The target is a MORN repeat variant from Flavobacteriaceae.

Target sequence: MKPLLLISFIVFVFSSCTKNNLQKNNSTVTEISKTVVIDSVQVLKENLVLNQLEGKWYYNNKPFSGYSLKYHENDTLGEKIGYNKGKREGVARKWSKNGVLRIESYYKHNRLDSVYKSWWENGVLSAESHYINGVKQGVEREWYPTGQLAKKRQLVDGKEEGLQKAWLQNGALYVNYEAKNGRIFGMRRANSCYKLEDEVISDY

Starting minibinder: GLTLEEILKGLRAYSKNHPIGHLHDSPDDIDAFARFFAAGFGGDSAEDRQRRREIREEIRAIFEQYRNQIRDAIDDLIIEPQ

Predicted structure:
């Protein structure tokens, strides 16, 4: 399966900041700009009503377009999620009580699409994965709060395919196998010990 | 059957001692959570084991049906653990 290629009608890759280049780029951008523009309206998430059967959020009895906001009890912004016609669309972000961006994801028609990132409270990247139509594709990475790589997975259509690796915080490689068509080649250790958090410490 | 509310309560308890970052899309991690959740329905009979298997299947179905709500709950627990 080929990953979705953006239809690139961008004839122009680099341009000087001149009016002539902008005119051509504006026309080209107009022709290829098929992304949904999210309405700038912002409402509190508590004022949205979910119709679970439709999978749509409503505001004032209409499918909502704009951003929902949710705040922590200390009044700091905790969540901002984009919607188009009642379905999640575009960027979704979550912050800690201290204002640190902790999660950023992208949606298309209620489905994760493109990159998903998370960070530790100290601002270090904690995870990165990629989605197409709600399904993980490609390389997924996780890091310890120190910035050391903790896990690297390869996924095709949400299933492990290729090399899968994990390291303890001391740097020791303890998961190192290849997955091919659902078969495992190599050593896999972590899933057999429920009490042991795999020495891979995810400090939430 | 199981409700979303019951699953979320179990998820909160599970998160105290287990990583939860992959519960939304890892069959092995979902299975581990499901085993933790089902352990509260103890017993060693074949019937008890079948019931726990059914509970695990219900958990998978709820994770699919309420994907965005489950992901939100997981994310919230990651950001502000108990």
């Amino acid at each position: 399966m080929k990953p979705l290629l953006l239809i690139s009608f961008i004839v122009f890759v680099f341009s000087s900041c001149t009016k002539n280049n902008l005119q051509k780029n504006n026309s080209t951008v107009t022709e290829i700009s098929k992304t949904v523009v999210i309405d700038s309206v912002q409402v509190l998430k508590e004022n949205l009503v979910l119709n679970q059967l439709e999978g749509k959020w409503y505001y004032n009895n209409k499918p909502f377009s704009g951003y929902s906001l949710k705040y922590h009890e200390n009044d700091t912004l905790g969540e901002k999620i984009g919607y188009n016609k009642g379905k999640r669309e575009g960027v979704a972000r979550k912050w800690s009580k201290n204002g640190v961006l902790r999660i950023e994801s992208y949606y298309k028609h209620n489905r994760l699409d493109s990159v998903y990132k998370s960070w530790w409270e100290n601002g270090v990247l904690s995870a990165e994965s990629h989605y197409i139509n709600g399904v993980k594709q490609g390389v997924e990475r996780e890091w310890y709060p120190t910035g050391q790589l903790a896990k690297k997975r390869q996924l095709v259509d949400g299933k492990e395919e290729g090399l899968q690796k994990a390291w303890l915080q001391n740097g020791a490689l303890y998961v190192n196998y290849e997955a091919k068509n659902g078969r495992i080649f190599g050593m896999r250790r972590a899933n057999s010990c429920y009490k042991l958090e795999d020495e891979v410490i995810s400090d939430y | 059957g199981l409700t979303l509310e019951e699953i979320l309560k179990g998820l909160r308890a599970y998160s105290k001692n287990h990583p939860i970052g992959h519960l939304h899309d890892s069959p092995d991690d979902i299975d581990a959570f499901a085993r933790f959740f089902a352990a509260g329905f103890g017993g060693d009979s074949a019937e008890d084991r079948q019931r726990r298997r059914e509970i695990r299947e219900e958990i998978r179905a709820i994770f699919e049906q309420y994907r965005n709500q489950i992901r939100d709950a997981i994310d919230d627990l990651i950001i502000e653990p108990q």

Every structure and effect on binding here is computed, reflecting a prediction of the interface and not a measurement.

Our first trial mutates the binder with E5A, P19I, I62F and I79A. Only I79, on helix 4, has substantial contacts, lying against the target's K94, S96, R102 and I103. The set is predicted to impair binding severely, and we keep the starting design. No reliable pose emerges. Alanine may be too small for position 79, though the other mutations could share the blame.

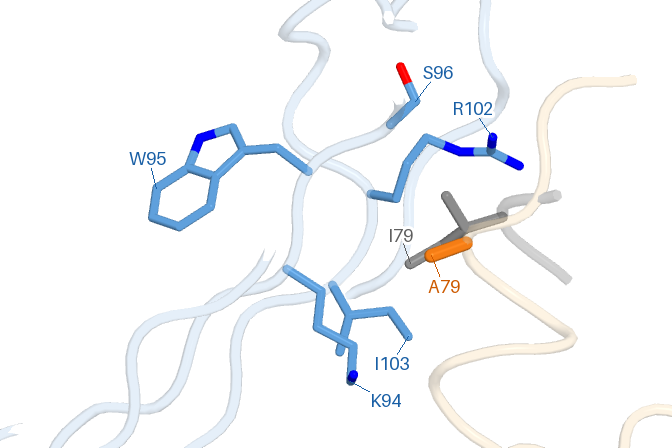
I79A near target K94, W95, S96, R102 and I103, with the old side chain gray, the new one orange and target residues blue. Only one of the repeated predictions is pictured each time, with dashes for its possible hydrogen bonds; the text counts only contacts that most of the models share.

Trial 2 combines G21I, A32R, A38V and N68F. Of these, only N68 on helix 4 engages the target, touching its R88 and hydrogen-bonding to its N110 backbone. This variant is expected to enhance affinity and becomes the current lead. The binder shifts, setting F68 against target W57, R88 and N110, and loop residue I21 against target Y116 and A127. Burying nonpolar surface plausibly outweighs the salt bridges lost elsewhere.

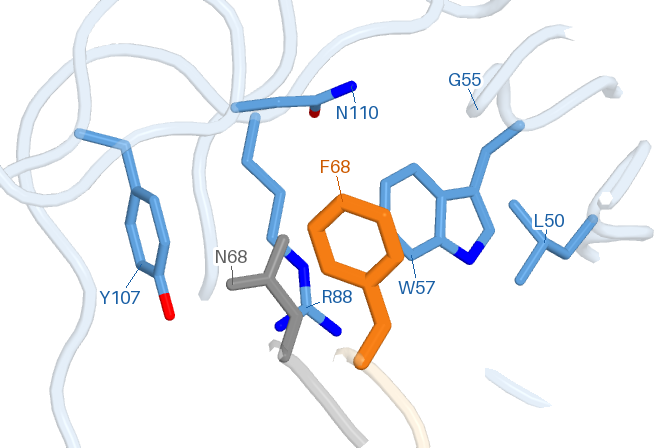
N68F among target L50, G55, W57, R88, Y107 and N110.

Next come E58R on helix 3 and P81N on helix 4, neither at a position in steady contact with the target. The pair is predicted to stabilize the complex, so we carry both forward. The new residues also stay off the interface. Other contacts adjust, with binder R35 reaching target Y204, but they offer no clear explanation.

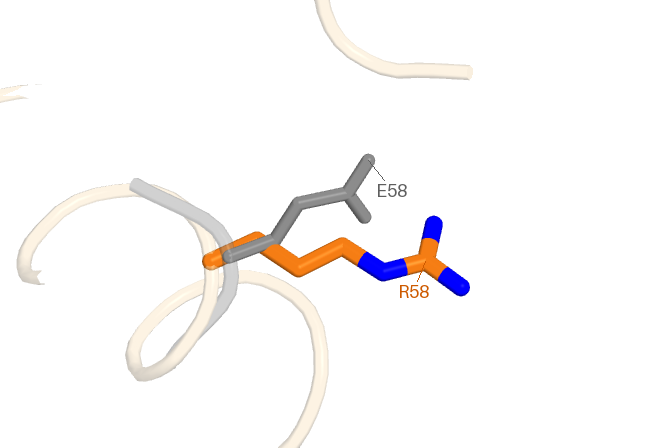
E58R, with no target residue near enough to draw.

Trial 4 pairs I7V, away from the interface, with Q65R, where glutamine makes a backbone hydrogen bond with target Q52. Predicted binding is essentially unchanged, and the current lead stays. Arginine keeps that bond, probably because it depends little on the side chain.

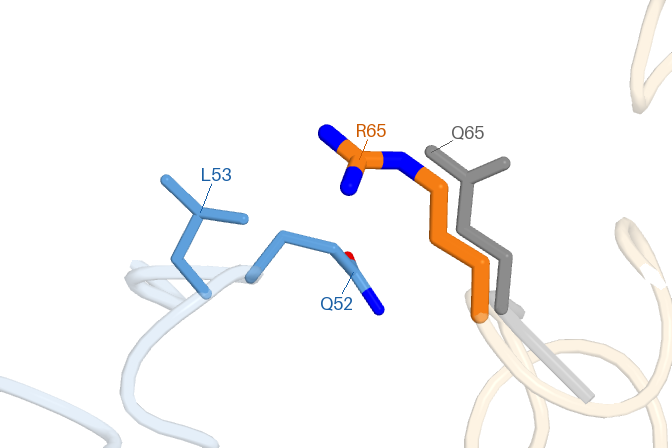
Q65R beside target Q52 and L53.

Now take G1Q, I21G and Y66H. G1 has no lasting partner, while I21 rests on target Y116 and Y66 on target Q52. Affinity is expected to stay about level, so nothing is adopted. H66 still meets Q52, but G21 loses its contact. Isoleucine therefore looks dispensable, which hints that F68 mattered more in trial 2.

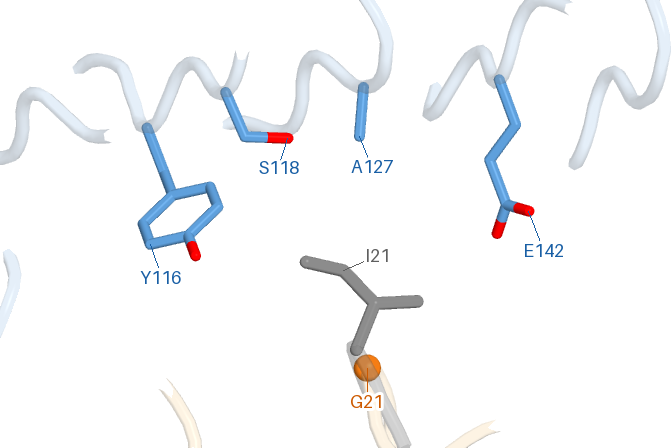
I21G near target Y116, S118, A127 and E142.

Trial 6 makes F41M and E64A, both outside the interface, and I79V, at the site facing target K94, S96, R102 and I103. Together they are predicted to improve binding, giving a new current lead. Valine keeps those neighbors except I103, and in the shifted pose binder D76 gains a salt bridge to target K70. A slightly smaller side chain may seat the helix better, though its contribution is not isolated.

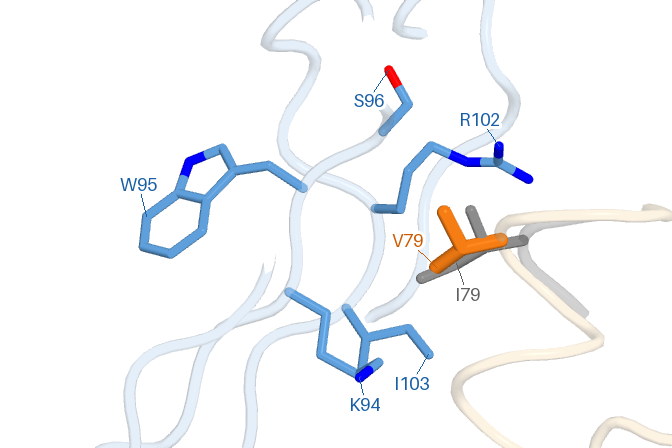
I79V near target K94, W95, S96, R102 and I103.

From there we try I21Y, I78M and Q82Y. I21 touches target Y116 and I78 touches target I103, while I78 and Q82 both form backbone hydrogen bonds with target R102. The combination is expected to reduce affinity and is dropped. M78 preserves its contacts and Y82 adds target W120, but Y21 moves to target S126, A127 and E142. Its bulk may displace the loop, since binder H22 loses target E142 and binder D25 loses its bridge to target K136.

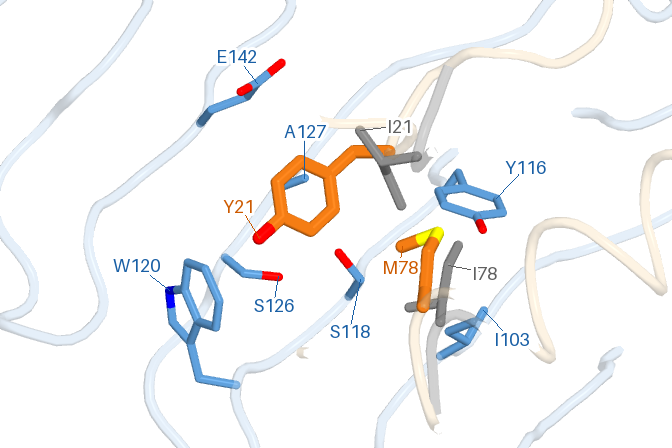
I21Y and I78M with target I103, Y116, W120, S126, A127 and E142.

Trial 8 replaces two aspartates through D25Y and D76S. D25 bonds to target Y131 and K136, and D76 bridges target K70 and K94. The prediction is a destabilized complex, so both aspartates stay. Y25 finds no steady partner, and S76 manages only a hydrogen bond to K94. These target lysines seem to prefer negatively charged partners.

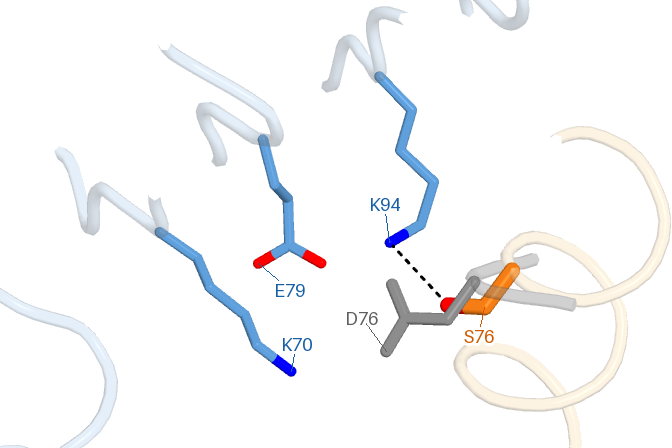
D76S near target K70, E79 and K94.

What about I21M with Q69G? I21 leans on target Y116, and Q69 on helix 4 hydrogen-bonds to target Q52. The pair is predicted to impair binding, and we leave it behind. Methionine moves to target A127 and E142, while glycine only grazes target L50 and Q52. Binder Q65 also loses its bond to Q52, so a loosened grip there is a plausible cause, as is glycine's poor helix-forming tendency.

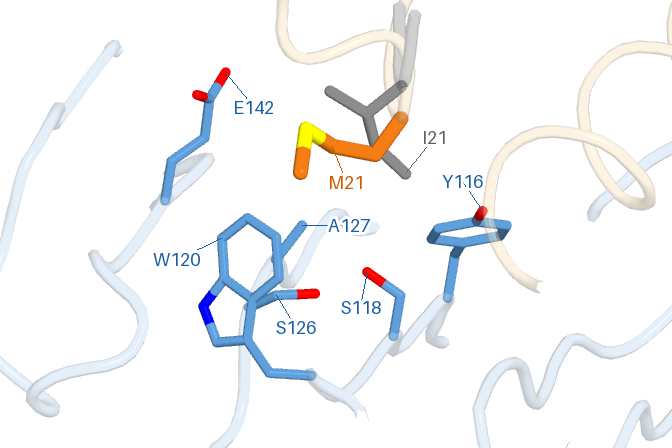
I21M among target Y116, S118, W120, S126, A127 and E142.

Trial 10 brings H22K, Y66L, D75Q and V79Q. Loop residue H22 hydrogen-bonds to target K136, E140 and E142. Y66 contacts target Q52, D75 lies against target K94 and I103, and V79 against target K94, S96 and R102. Affinity is expected to be greatly reduced, and the current lead stands. The variant cannot be placed reliably. Histidine can both donate and accept hydrogen bonds, whereas lysine only donates and might repel K136, but any of these mutations could contribute.

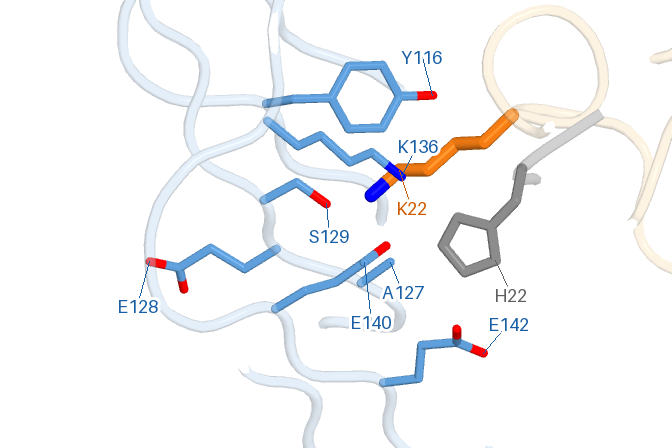
H22K laid onto the earlier pose, near target K136, E140 and E142.

Trial 11 joins H22K, at that same polar cluster, to Y66T and F68R. Y66 sits by target Q52, and F68 covers target L50, W57 and N110. This set is predicted to destabilize the complex sharply and is discarded. Again there is no dependable pose. The recurrence casts suspicion on H22K, although a charged arginine would probably also suit the L50 and W57 patch poorly.

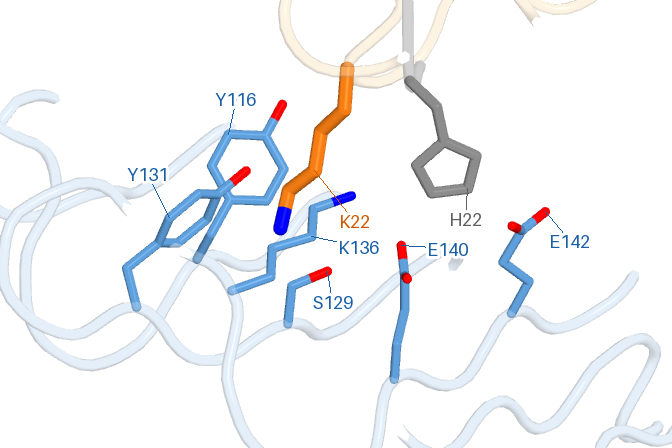
H22K overlaid on the earlier pose, with target Y131, K136, E140 and E142.

We turn to D25E, F68L, Q69V and Q82K. On the target, D25 holds Y131 and K136, F68 the W57 patch, Q69 the Q52 site, and Q82 a backbone bond with R102. Impaired binding is predicted, so none is kept. K82 retains its bond, but E25, L68 and V69 merely skim the target. Conserving charge or hydrophobicity is apparently not enough when length and shape change.

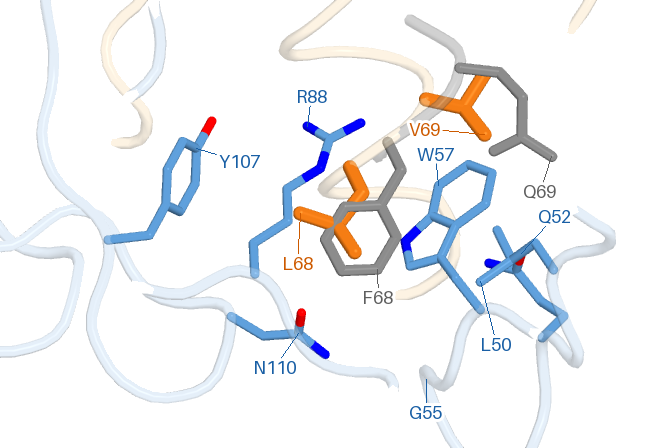
F68L and Q69V near target L50, Q52, W57, R88, Y107 and N110.

Trial 13 introduces I21N, Q65N, D75I and I78E. I21 and Q65 meet target Y116 and Q52 respectively, while D75 and I78 share target I103. These mutations are expected to reduce affinity substantially, leaving the current lead in place. I75 still lies against target K94 and I103, but N21, N65 and E78 make only glancing contact, and binder D25 loses its salt bridge. Putting a charge beside the nonpolar I103 may be part of the cost.

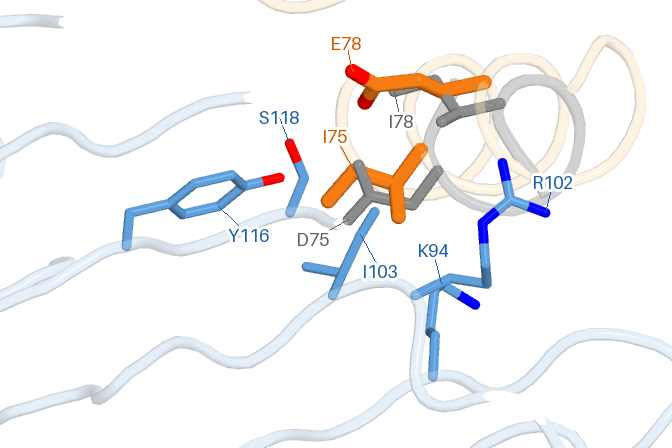
D75I and I78E with target K94, R102, I103, Y116 and S118.

Now consider D72A, D76N and I78R, all on helix 4. D72 forms salt bridges with target K45 and R88, D76 does so with target K70 and K94, and I78 touches target I103. The complex is predicted to be strongly destabilized, and we set the variant aside. With no trustworthy pose, we can only infer that removing two acids and adding arginine suits this basic surface badly.

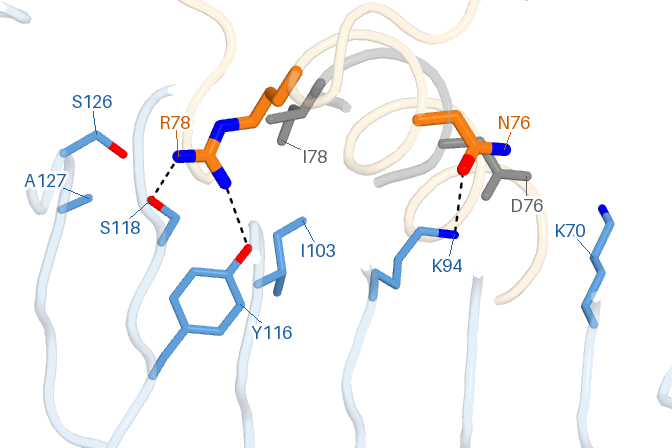
I78R and D76N near target K70, K94, I103 and Y116.

Trial 15 combines I21L, F68V, D72S and D76N, changing the residues on target Y116 and W57 along with those same two acids. It is predicted to impair binding greatly and is not retained. L21 and V68 still reach Y116 and W57, but S72 and N76 offer only hydrogen bonds, to target R88 and K94. Neutral groups probably cannot replace the salt bridges, and valine also gives up target L50.

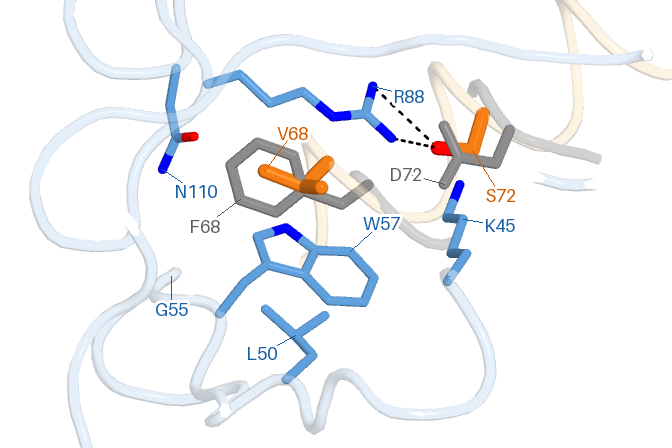
F68V and D72S among target K45, L50, G55, W57, R88 and N110.

Next, F68A and Q69W alter the neighbors that cover target W57 and bond to target Q52. A large reduction in affinity is expected, so the current lead holds. Alanine just brushes target R88, and tryptophan makes no lasting contact. An aromatic ring one position along apparently cannot fill the vacated patch, and the hydrogen bonds to Q52 disappear too.

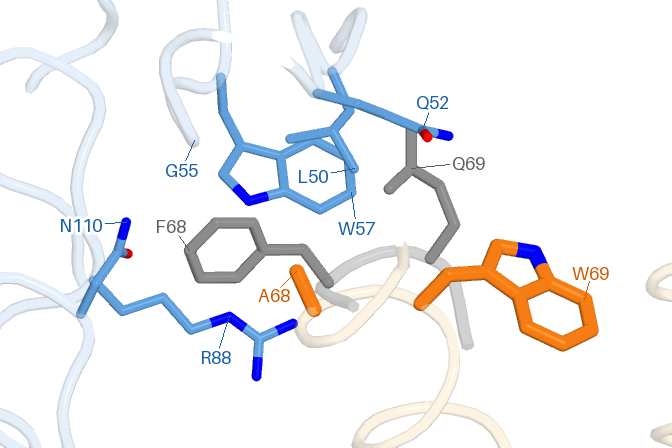
F68A and Q69W near target L50, Q52, G55, W57, R88 and N110.

Trial 17 makes I21A and F68S, where isoleucine meets target Y116 and phenylalanine meets target L50, W57 and N110. The pair is predicted to destabilize the complex severely and is rejected. The binder takes a different pose, with A21 grazing target S118 and A127 and S68 disengaged. Since glycine was tolerated at 21, losing the ring at 68 is the likelier cause.

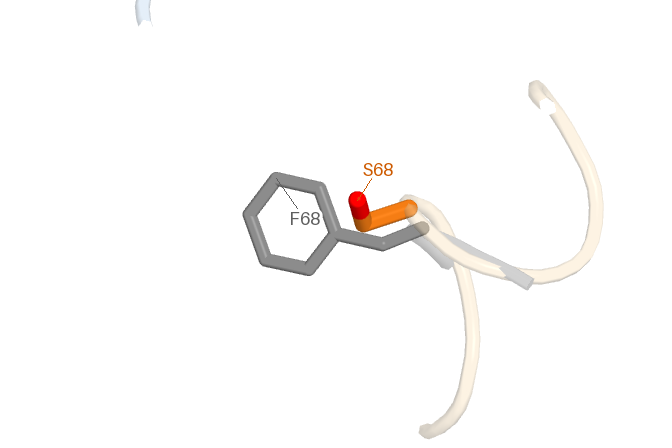
F68S with the old binder laid onto the new pose and no target residue close enough to draw.

The best design is thus the one from trial 6, carrying G21I, A32R, A38V, F41M, E58R, E64A, N68F, I79V and P81N. Its interface is confidently modelled, and its mutations are predicted to improve binding greatly over the start.

Final sequence: GLTLEEILKGLRAYSKNHPIIHLHDSPDDIDRFARFFVAGMGGDSAEDRQRRREIRERIRAIFAQYRFQIRDAIDDLIVENQ

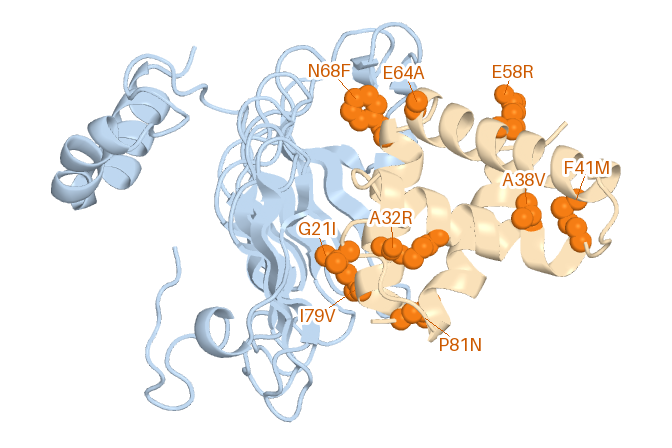
The final complex, with the target pale blue, the binder pale orange and side chains that differ from the start as orange spheres.

So what does this target want? The predictions favor a binder whose helix 4 combines nonpolar contacts with acids. That means phenylalanine at 68 over target L50 and W57, aspartates at 72 and 76 for target K45, R88, K70 and K94, and branched hydrophobic residues at 78 and 79 near target R102 and I103. They also favor glutamine at 69 for target Q52, and a loop presenting histidine at 22 to target K136, E140 and E142 and aspartate at 25 to target Y131 and K136.

Binder positions 65 and 66 appear to allow some substitution, and 21 accepts isoleucine or glycine. The predictions disfavor shrinking or charging 68, neutralizing the acids, charging 78, and placing lysine at 22, alanine or glutamine at 79, or tyrosine or methionine at 21. Because every trial changes several residues, each of these preferences remains an inference.